# Side-chain swaps in a minibinder against a Post-SET domain-containing protein

The target was a Post-SET domain-containing protein from Actinomycetota.

Target sequence: MGAREERLGANEALFREVNEHVAEVAEQFIAGESPMEFSCECGDGACVEKIAMTVDEYEAVRAKATQFAVVPGHEVPDIERVVERHPNYLVIEKQDPDAEEVARETDPRT

Starting binder: QDAEEFLKEIFRKLFERFGVEEYADEFVELVFENASYDSEEFDEAFRKFLEEHGLMSDPQFIHALEILVQVFIKARQ

Modelled complex:
């Protein structure tokens, strides 16, 4: 596993964990169609961007361990592809075998 | 389970993830004891908490904590 893929994966996993906490609170107390701020899940350790998504939208991304929600322009095309385009966020999917492995190993929902 | 305890545990998990779990209970008290604060009063208390414990230097932690606080505030309304 390359150091680049591990670094990207670690940052992505961190903010996916943060977003899981947001979703847990929202599912208990907030209507699923109410917009909320989630963290960008890109691999950039300096990224502190926020994404406006509903809980239902975020849950759809989380249904697949290899998908992440990112700010447009924060995708890494050589190891992932854009599977959905929205005005405020993209859904990306890891395509590189090493990146897929990190995403699955760090999936909080396994 | 008690809604308050659920929310407190979420904050504890975040602090543990960032290796600063020793400050979690104090932060939880800040959030729950200042429910009557307007947003400016809360922001000041939040910033003071971070300064007192040397937590201002990790932008990832601050970002994560701000996001979680926002969902908590929305949830209690």
């Amino acid at each position: 596993m390359g150091a680049r893929e591990e670094r990207l994966g670690a940052n992505e996993a961190l903010f996916r964990e943060v977003n899981e906490h947001v979703a847990e609170v929202a599912e208990q107390f907030i209507a699923g169609e109410s917009p909320m701020e989630f963290s960008c899940e890109c691999g950039d350790g300096a990224c502190v961007e926020k994404i406006a998504m509903t809980v239902d939208e975020y849950e759809a991304v989380r249904a697949k361990a290899t998908q992440f929600a990112v700010v447009p322009g924060h995708e890494v095309p050589d190891i992932e592809r854009v599977v959905e385009r929205h005005p405020n966020y993209l859904v990306i999917e890891k395509q590189d075998p090493d990146a897929e492995e990190v995403a699955r190993e760090t999936d909080p929902r396994t | 389970q008690d809604a308050e305890e659920f929310l407190k545990e979420i904050f504890r998990k975040l602090f543990e993830r960032f290796g600063v779990e020793e400050y979690a209970d104090e932060f939880v008290e800040l959030v729950f004891e200042n429910a009557s604060y307007d947003s400016e009063e809360f922001d000041e208390a939040f910033r003071k908490f971070l300064e007192e414990h040397g937590l201002m230097s990790d932008p990832q932690f601050i970002h994560a904590l701000e996001i979680l606080v926002q969902v908590f505030i929305k949830a209690r309304q």

All structures and binding changes here came from computational prediction, not from experiment.

## V31L

The first candidate changed Val31, in the binder's second helix, which had no steady target contact. It ranked higher than the starting design and became the parent sequence, the best so far and the basis for further swaps. Leu31 also stayed clear of the target, though binder His63 gained a contact with target Glu49. Any benefit was probably indirect, perhaps through packing within the binder.

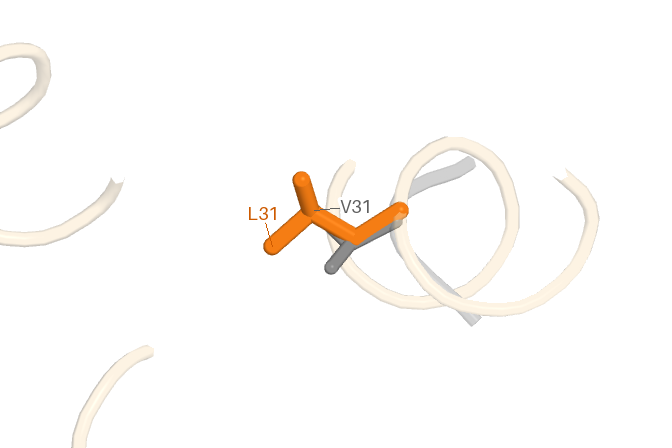
V31L with no target residue near enough to draw; in the close-ups, old side chains are gray, new ones orange and target residues blue. In every panel, a dashed line is a polar contact in that particular model; the text goes by what most predictions agree on, which may be fewer bonds.

## A3L

Ala3, in the binder's first helix, rested on target Phe29. Swapping it left predicted binding about the same, so the parent sequence stayed. Leu3 met the same ring. The binder's fourth helix gained contacts with target Leu14 and Val18 while its first helix lost others, suggesting an even trade.

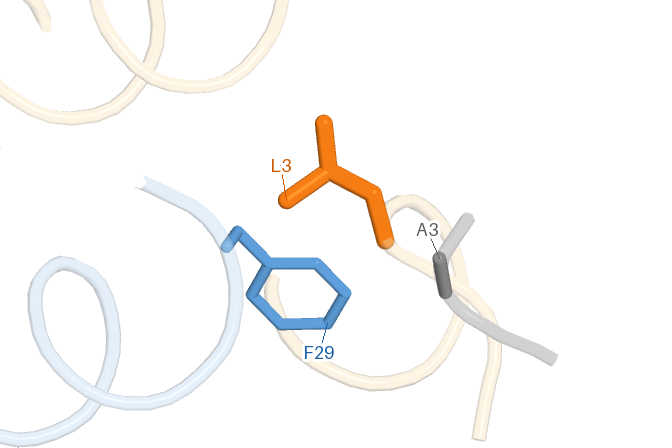
A3L beside target Phe29.

## L7Y, A64Y, Q70R and V71F

Binder Leu7 lay against target Val25 and Phe29. In the fourth helix, Ala64 touched target Val18, Gln70 grazed Glu37 and Lys50, and Val71 sat among Val22, Val25, Ala26 and Met36. By the model, this candidate was far less likely to bind. It had no reliable docked structure. Three new aromatic rings may have crowded the interface, but no single swap could be blamed.

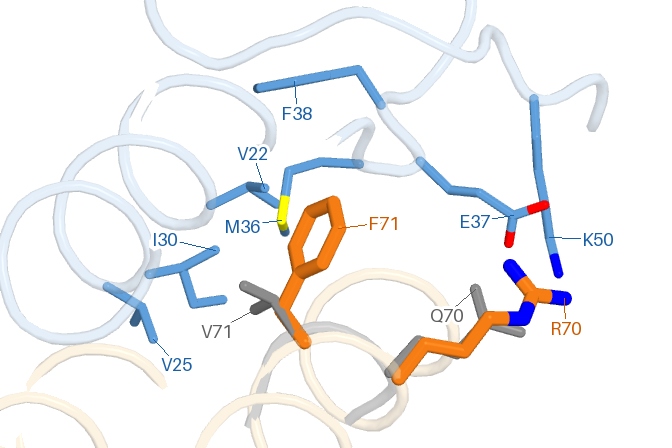
V71F and Q70R laid onto the earlier pose, near target Val22, Val25, Met36, Glu37 and Lys50.

## L7M

This swap replaced only binder Leu7, the neighbor of target Val25 and Phe29. The ranking barely moved, and the swap was not kept. Met7 held Val25 but lost Phe29, so that particular contact appeared dispensable.

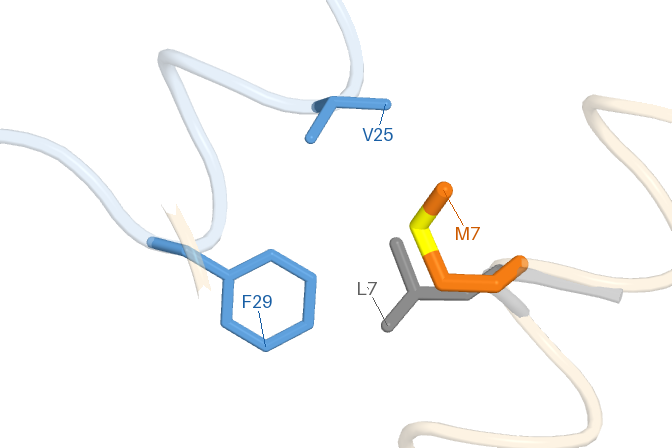
L7M with target Val25 and Phe29.

## F6S, L14Q, L68S and A75Y

Binder Phe6 covered target Glu24, Val25, Gln28 and Phe29, while binder Leu14 brushed Val18 and His21. Leu68 leaned on target His21 and Val22, and Ala75 on Phe29. Together the swaps were predicted to weaken binding greatly.

Gln14 reached target His21 and Tyr75 stayed on Phe29, but Ser6 only skimmed Gln28 and Ser68 only skimmed Val22. Replacing large hydrophobic side chains with small polar ones probably gave up too much buried surface, although neither serine was tested alone.

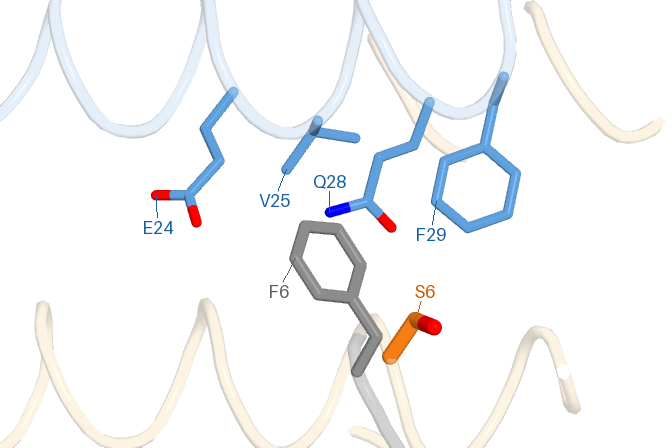
F6S with target Glu24, Val25, Gln28 and Phe29.

## L7M, L14N, R17N and A75M

Binder Arg17 touched target Leu14 and formed a salt bridge with Glu17. It was changed along with binder Leu7 (on target Val25 and Phe29), Leu14 (grazing Val18 and His21) and Ala75 (on Phe29). The candidate ranked level with the parent sequence and was set aside.

Asn17 hydrogen-bonded to target Glu17, and Met75 spread across Val25, Phe29 and Ile30. Met7 kept only Val25, and Asn14 barely reached Val18. Extra packing from the fourth helix may have offset losses along the first.

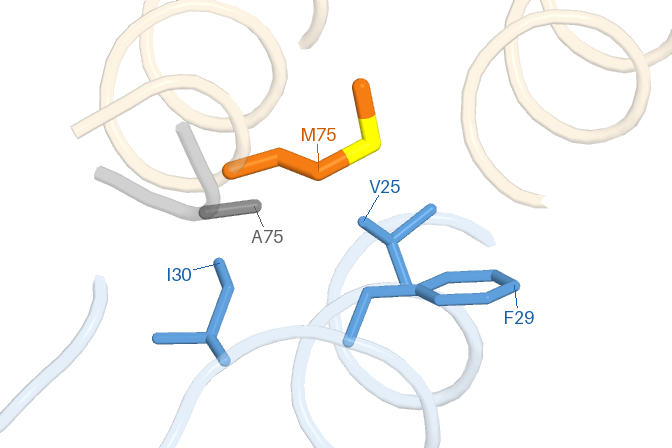
A75M with target Val25, Phe29 and Ile30.

## I67Y

Ile67, in the binder's fourth helix, lay against target Ser39 and Lys50. This lone swap made the design far less likely to bind, by the model. No dependable pose emerged, and the simplest inference was that tyrosine's long, rigid side chain did not fit against the target's strands.

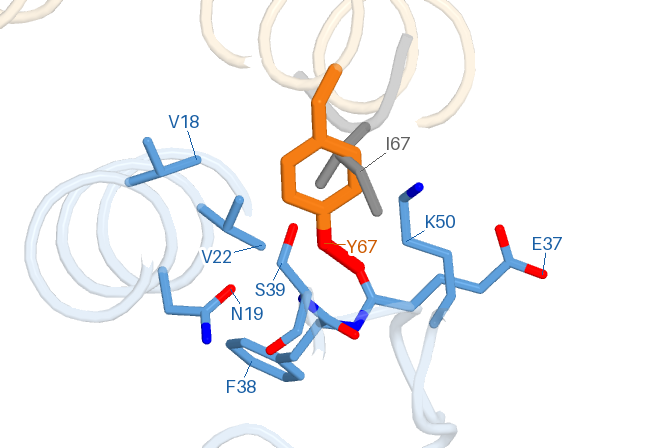
I67Y near target Val18, Val22, Phe38, Ser39 and Lys50.

## F6L, R17D, P59D and V71F

Binder Phe6 spanned target Glu24, Val25, Gln28 and Phe29, Arg17 paired with Glu17, Pro59 brushed Val48, and Val71 occupied the patch around Val22, Val25 and Met36. Predicted binding was essentially unchanged, and the parent sequence stood.

Leu6 retained target Gln28 and Phe29, and Asp59 still grazed Val48. Asp17 hydrogen-bonded to target His21 but sat near the like-charged Glu17. Phe71 extended to target Ile30, Glu37 and Phe38, perhaps compensating. A ring could therefore fit at position 71, at least in this company.

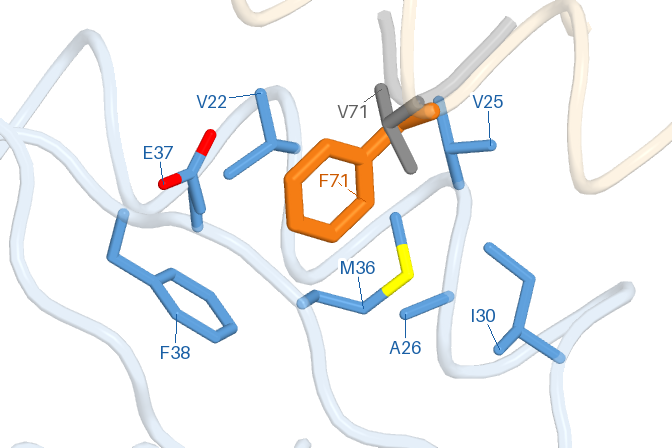
V71F among target Val22, Val25, Ile30, Met36, Glu37 and Phe38.

## L68M

Binder Leu68 sat against His21 and Val22 on the target's helix. The candidate ranked neither higher nor lower and was not adopted. Met68 touched the same residues, as might be expected for a hydrophobic side chain of similar size.

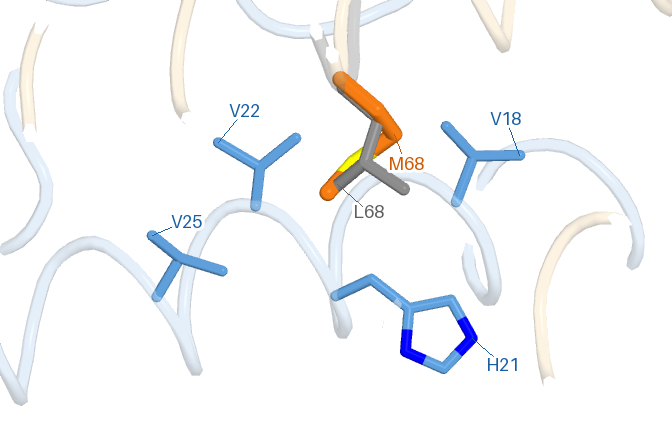
L68M with target Val18, His21, Val22 and Val25.

## A3I, I10D, Q60E and A75P

Binder Ala3 and Ala75 both touched target Phe29, and Ile10 lay on His21, Glu24 and Val25. Gln60 contacted target Phe15 and hydrogen-bonded to the Gly45 backbone. The combination ranked far lower, and the model could not place it with confidence. Asp10 would have brought negative charge near target Glu24, and proline could have disrupted the fourth helix, but these remained guesses.

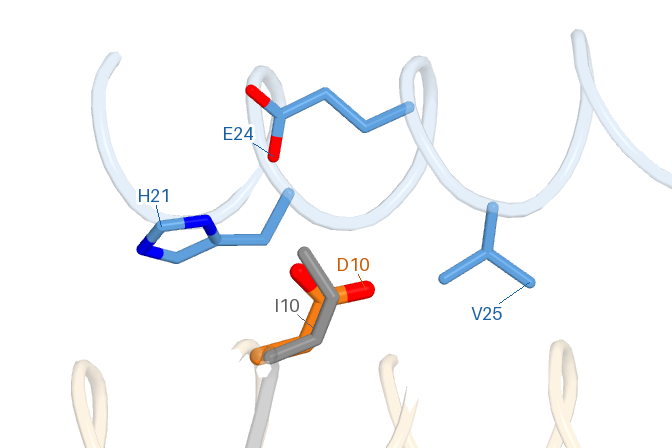
I10D laid onto the earlier pose, beside target His21, Glu24 and Val25.

## R17P, L68M, V71R and K74E

Binder Arg17 paired with target Glu17, Leu68 touched His21 and Val22, and Val71 sat in the neighboring hydrophobic patch. Lys74 lay on target Ile30 and Met36, hydrogen-bonding to Ser34 and the Pro35 backbone. Binding was predicted to be much weaker, with no trustworthy pose.

L68M had been tolerated alone, so suspicion fell on the others: a proline in a helix, a charge in a nonpolar patch, and a glutamate unable to donate lysine's hydrogen bonds.

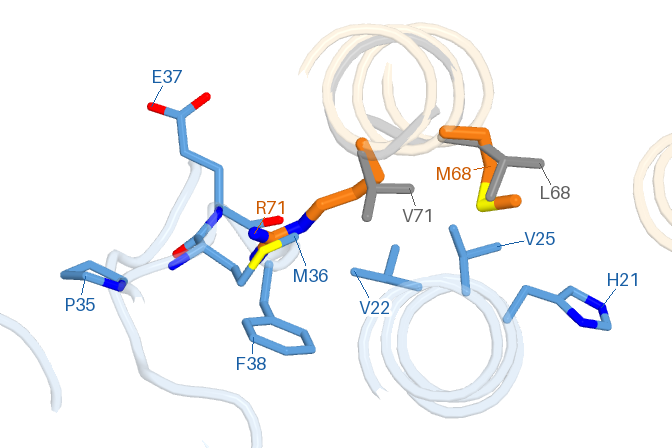
V71R and L68M laid onto the earlier pose, near target His21, Val22, Val25 and Met36.

## A3L, F42S, H63R and Q70L

Binder Ala3 touched target Phe29, Phe42 in the third helix had no steady target contact, and Gln70 grazed Glu37 and Lys50. His63 nestled against target Phe15, Ser39 and Val48 through Lys50, hydrogen-bonding to Ser39 and the Val48 backbone. This candidate was predicted to bind more tightly and became the parent sequence.

Arg63 lay on target Phe15, Cys47 and Val48 and hydrogen-bonded to the backbones of Cys40, Cys47 and Glu49. Arginine's reach and multiple donors suit such a cluster of loop carbonyls. Leu70 settled on target Lys50, Leu3 stayed on Phe29, and Ser42 made no lasting contact. A3L alone had been neutral, making Arg63 and Leu70 plausible contributors, though neither was isolated.

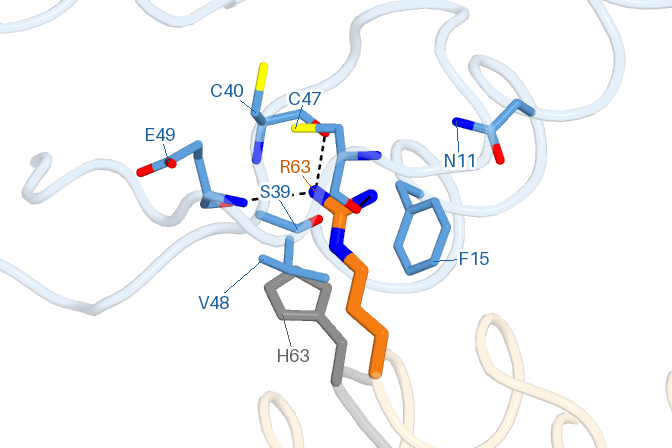
H63R with target Phe15, Ser39, Cys40, Cys47, Val48 and Glu49.

## D2V, F6H, E66Q and K74I

Binder Asp2 brushed target Phe29, Phe6 covered Glu24, Val25, Gln28 and Phe29, and Glu66 formed a salt bridge with Lys50. Lys74 touched target Ile30 and Met36 and hydrogen-bonded to the Pro35 backbone. The ranking fell sharply.

Val2 and His6 met target Phe29, and His6 hydrogen-bonded to Gln28 but left Glu24 and Val25. Gln66 lost the salt bridge, Ile74 kept only Ile30, and binder Ile67 and Leu70 came off Lys50. These losses along both helices probably added up.

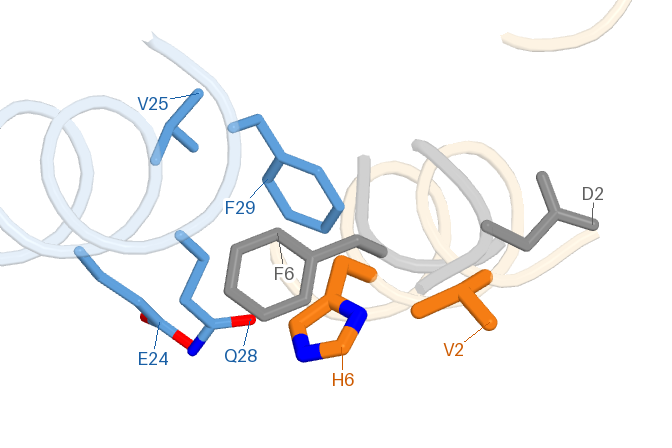
F6H and D2V with target Glu24, Val25, Gln28 and Phe29.

## S39R

The binder's Ser39, in its third helix, had no stable contact with the target. The swap made no real difference to predicted binding and was not retained. Arg39 also stayed off the interface, which likely explained the indifference.

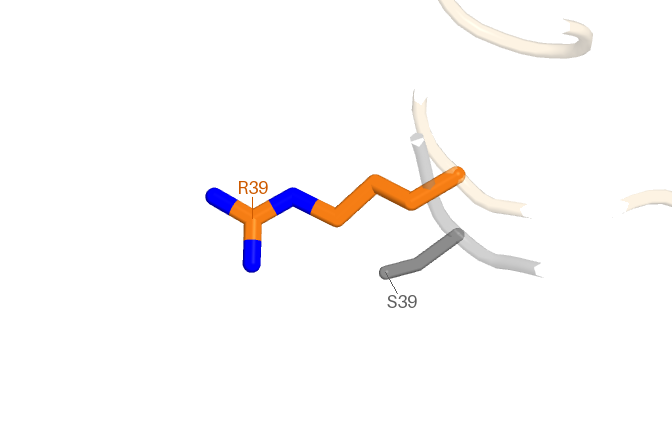
S39R, with no target residue near enough to draw.

## Q1S

Gln1, at the binder's N-terminus, rested on target Phe29. By the model, the candidate was about as likely to bind as the parent sequence, which remained in place. Ser1 lost the contact, but binder Asp2 took it up, apparently filling in.

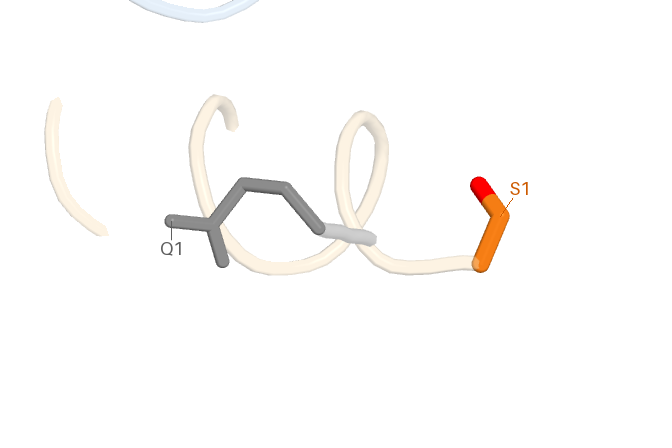
Q1S with the old binder laid onto the new pose and no target residue near enough to draw.

## V71I

Binder Val71 touched target Val22, Val25 and Met36. With isoleucine there, the ranking held steady, and the swap was not carried forward. Ile71 kept both valines and traded Met36 for Ile30, while binder Ile67 lost target Lys50. The extra carbon seemed merely to redistribute the packing.

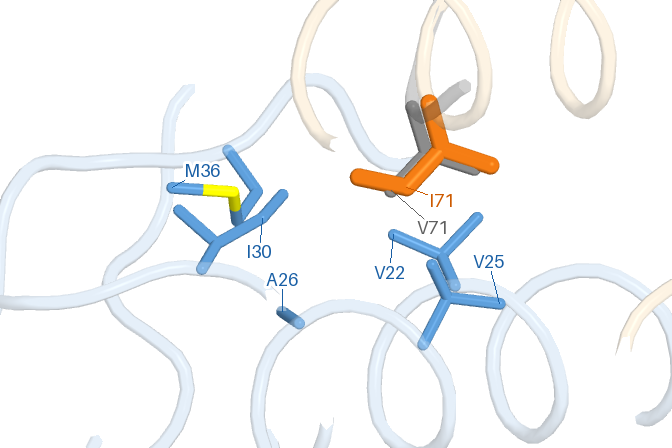
V71I among target Val22, Val25, Ala26, Ile30 and Met36.

## L14I, S36G, S39R and F72A

In the parent sequence, none of binder Leu14, Ser36 (in a loop), Ser39 or Phe72 touched the target steadily. Changing them together was predicted to strengthen binding, and this candidate became the parent sequence.

Only Ile14 reached the target, at His21. Binder Leu7 regained target Val25, while Val71 lost Met36. S39R had done little alone, and the contacts did not reveal which swap mattered; small adjustments in the binder's fold may have helped.

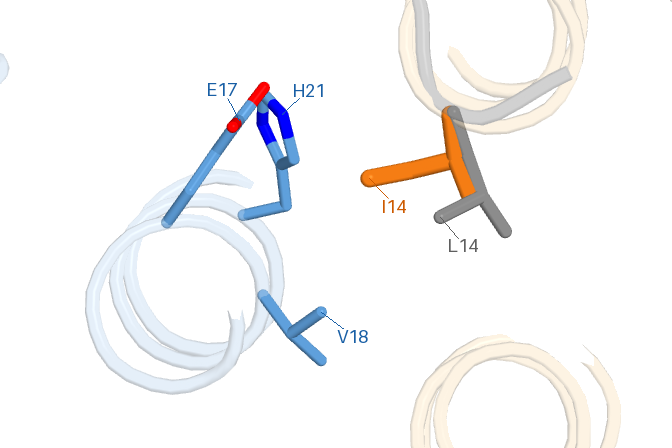
L14I near target Glu17, Val18 and His21.

## I67V

Binder Ile67 now contacted target Val18, Ser39 and Lys50. Shortening it left predicted binding about level, so the parent sequence was kept. Val67 touched target Val22, Phe38 and Lys50, and binder Arg63 lost its hydrogen bond to Glu49. Given the tyrosine result, this site appeared to accept a smaller side chain more readily than a bulky ring.

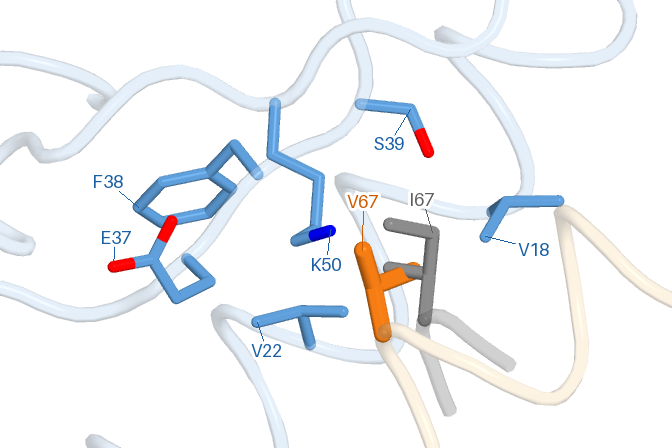
I67V with target Val18, Val22, Phe38, Ser39 and Lys50.

## The final design and what the target wanted

The best design carried A3L, L14I, V31L, S36G, S39R, F42S, H63R, Q70L and F72A. It ranked far higher than the start, with a confidently predicted interface.

Final binder: QDLEEFLKEIFRKIFERFGVEEYADEFVELLFENAGYDREESDEAFRKFLEEHGLMSDPQFIRALEILVLVAIKARQ

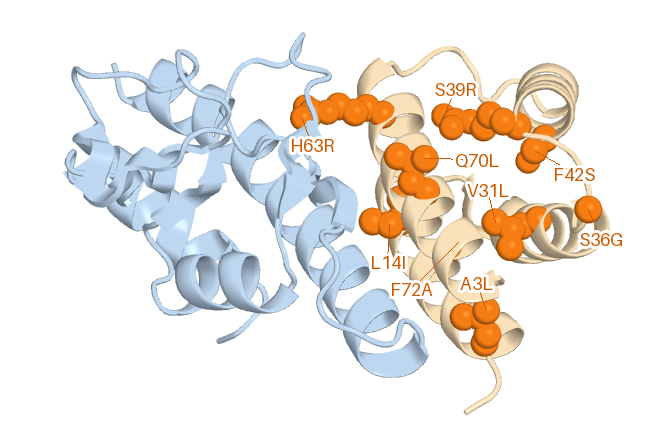
The final complex, with the target pale blue, the binder pale orange and side chains that differ from the start as orange spheres.

The predictions favored hydrophobic coverage of the target's helical face, from Leu14 to Ile30, by the binder's first and fourth helices. Phe6, Leu7, Ile10, Ile14, Phe18, Leu68 and Val71 supplied most of it. Nonpolar substitutes were often tolerated: methionine at 7 or 68, isoleucine at 71 and, in combination, leucine at 6 and phenylalanine at 71. Position 67 suited a compact, branched side chain.

Around the target's strands and loops, the favored design placed Arg63 against backbone carbonyls, Glu66 and Leu70 against Lys50, and Lys74 along Ile30 and Met36. Binder Arg17 paired with target Glu17, but that salt bridge seemed replaceable.

The clearest thing to avoid was tyrosine at 67. Polar or charged residues at 6, 10, 68 or 71, prolines in the contacting helices, and replacement of Glu66 or Lys74 also accompanied large predicted losses, though only alongside other swaps.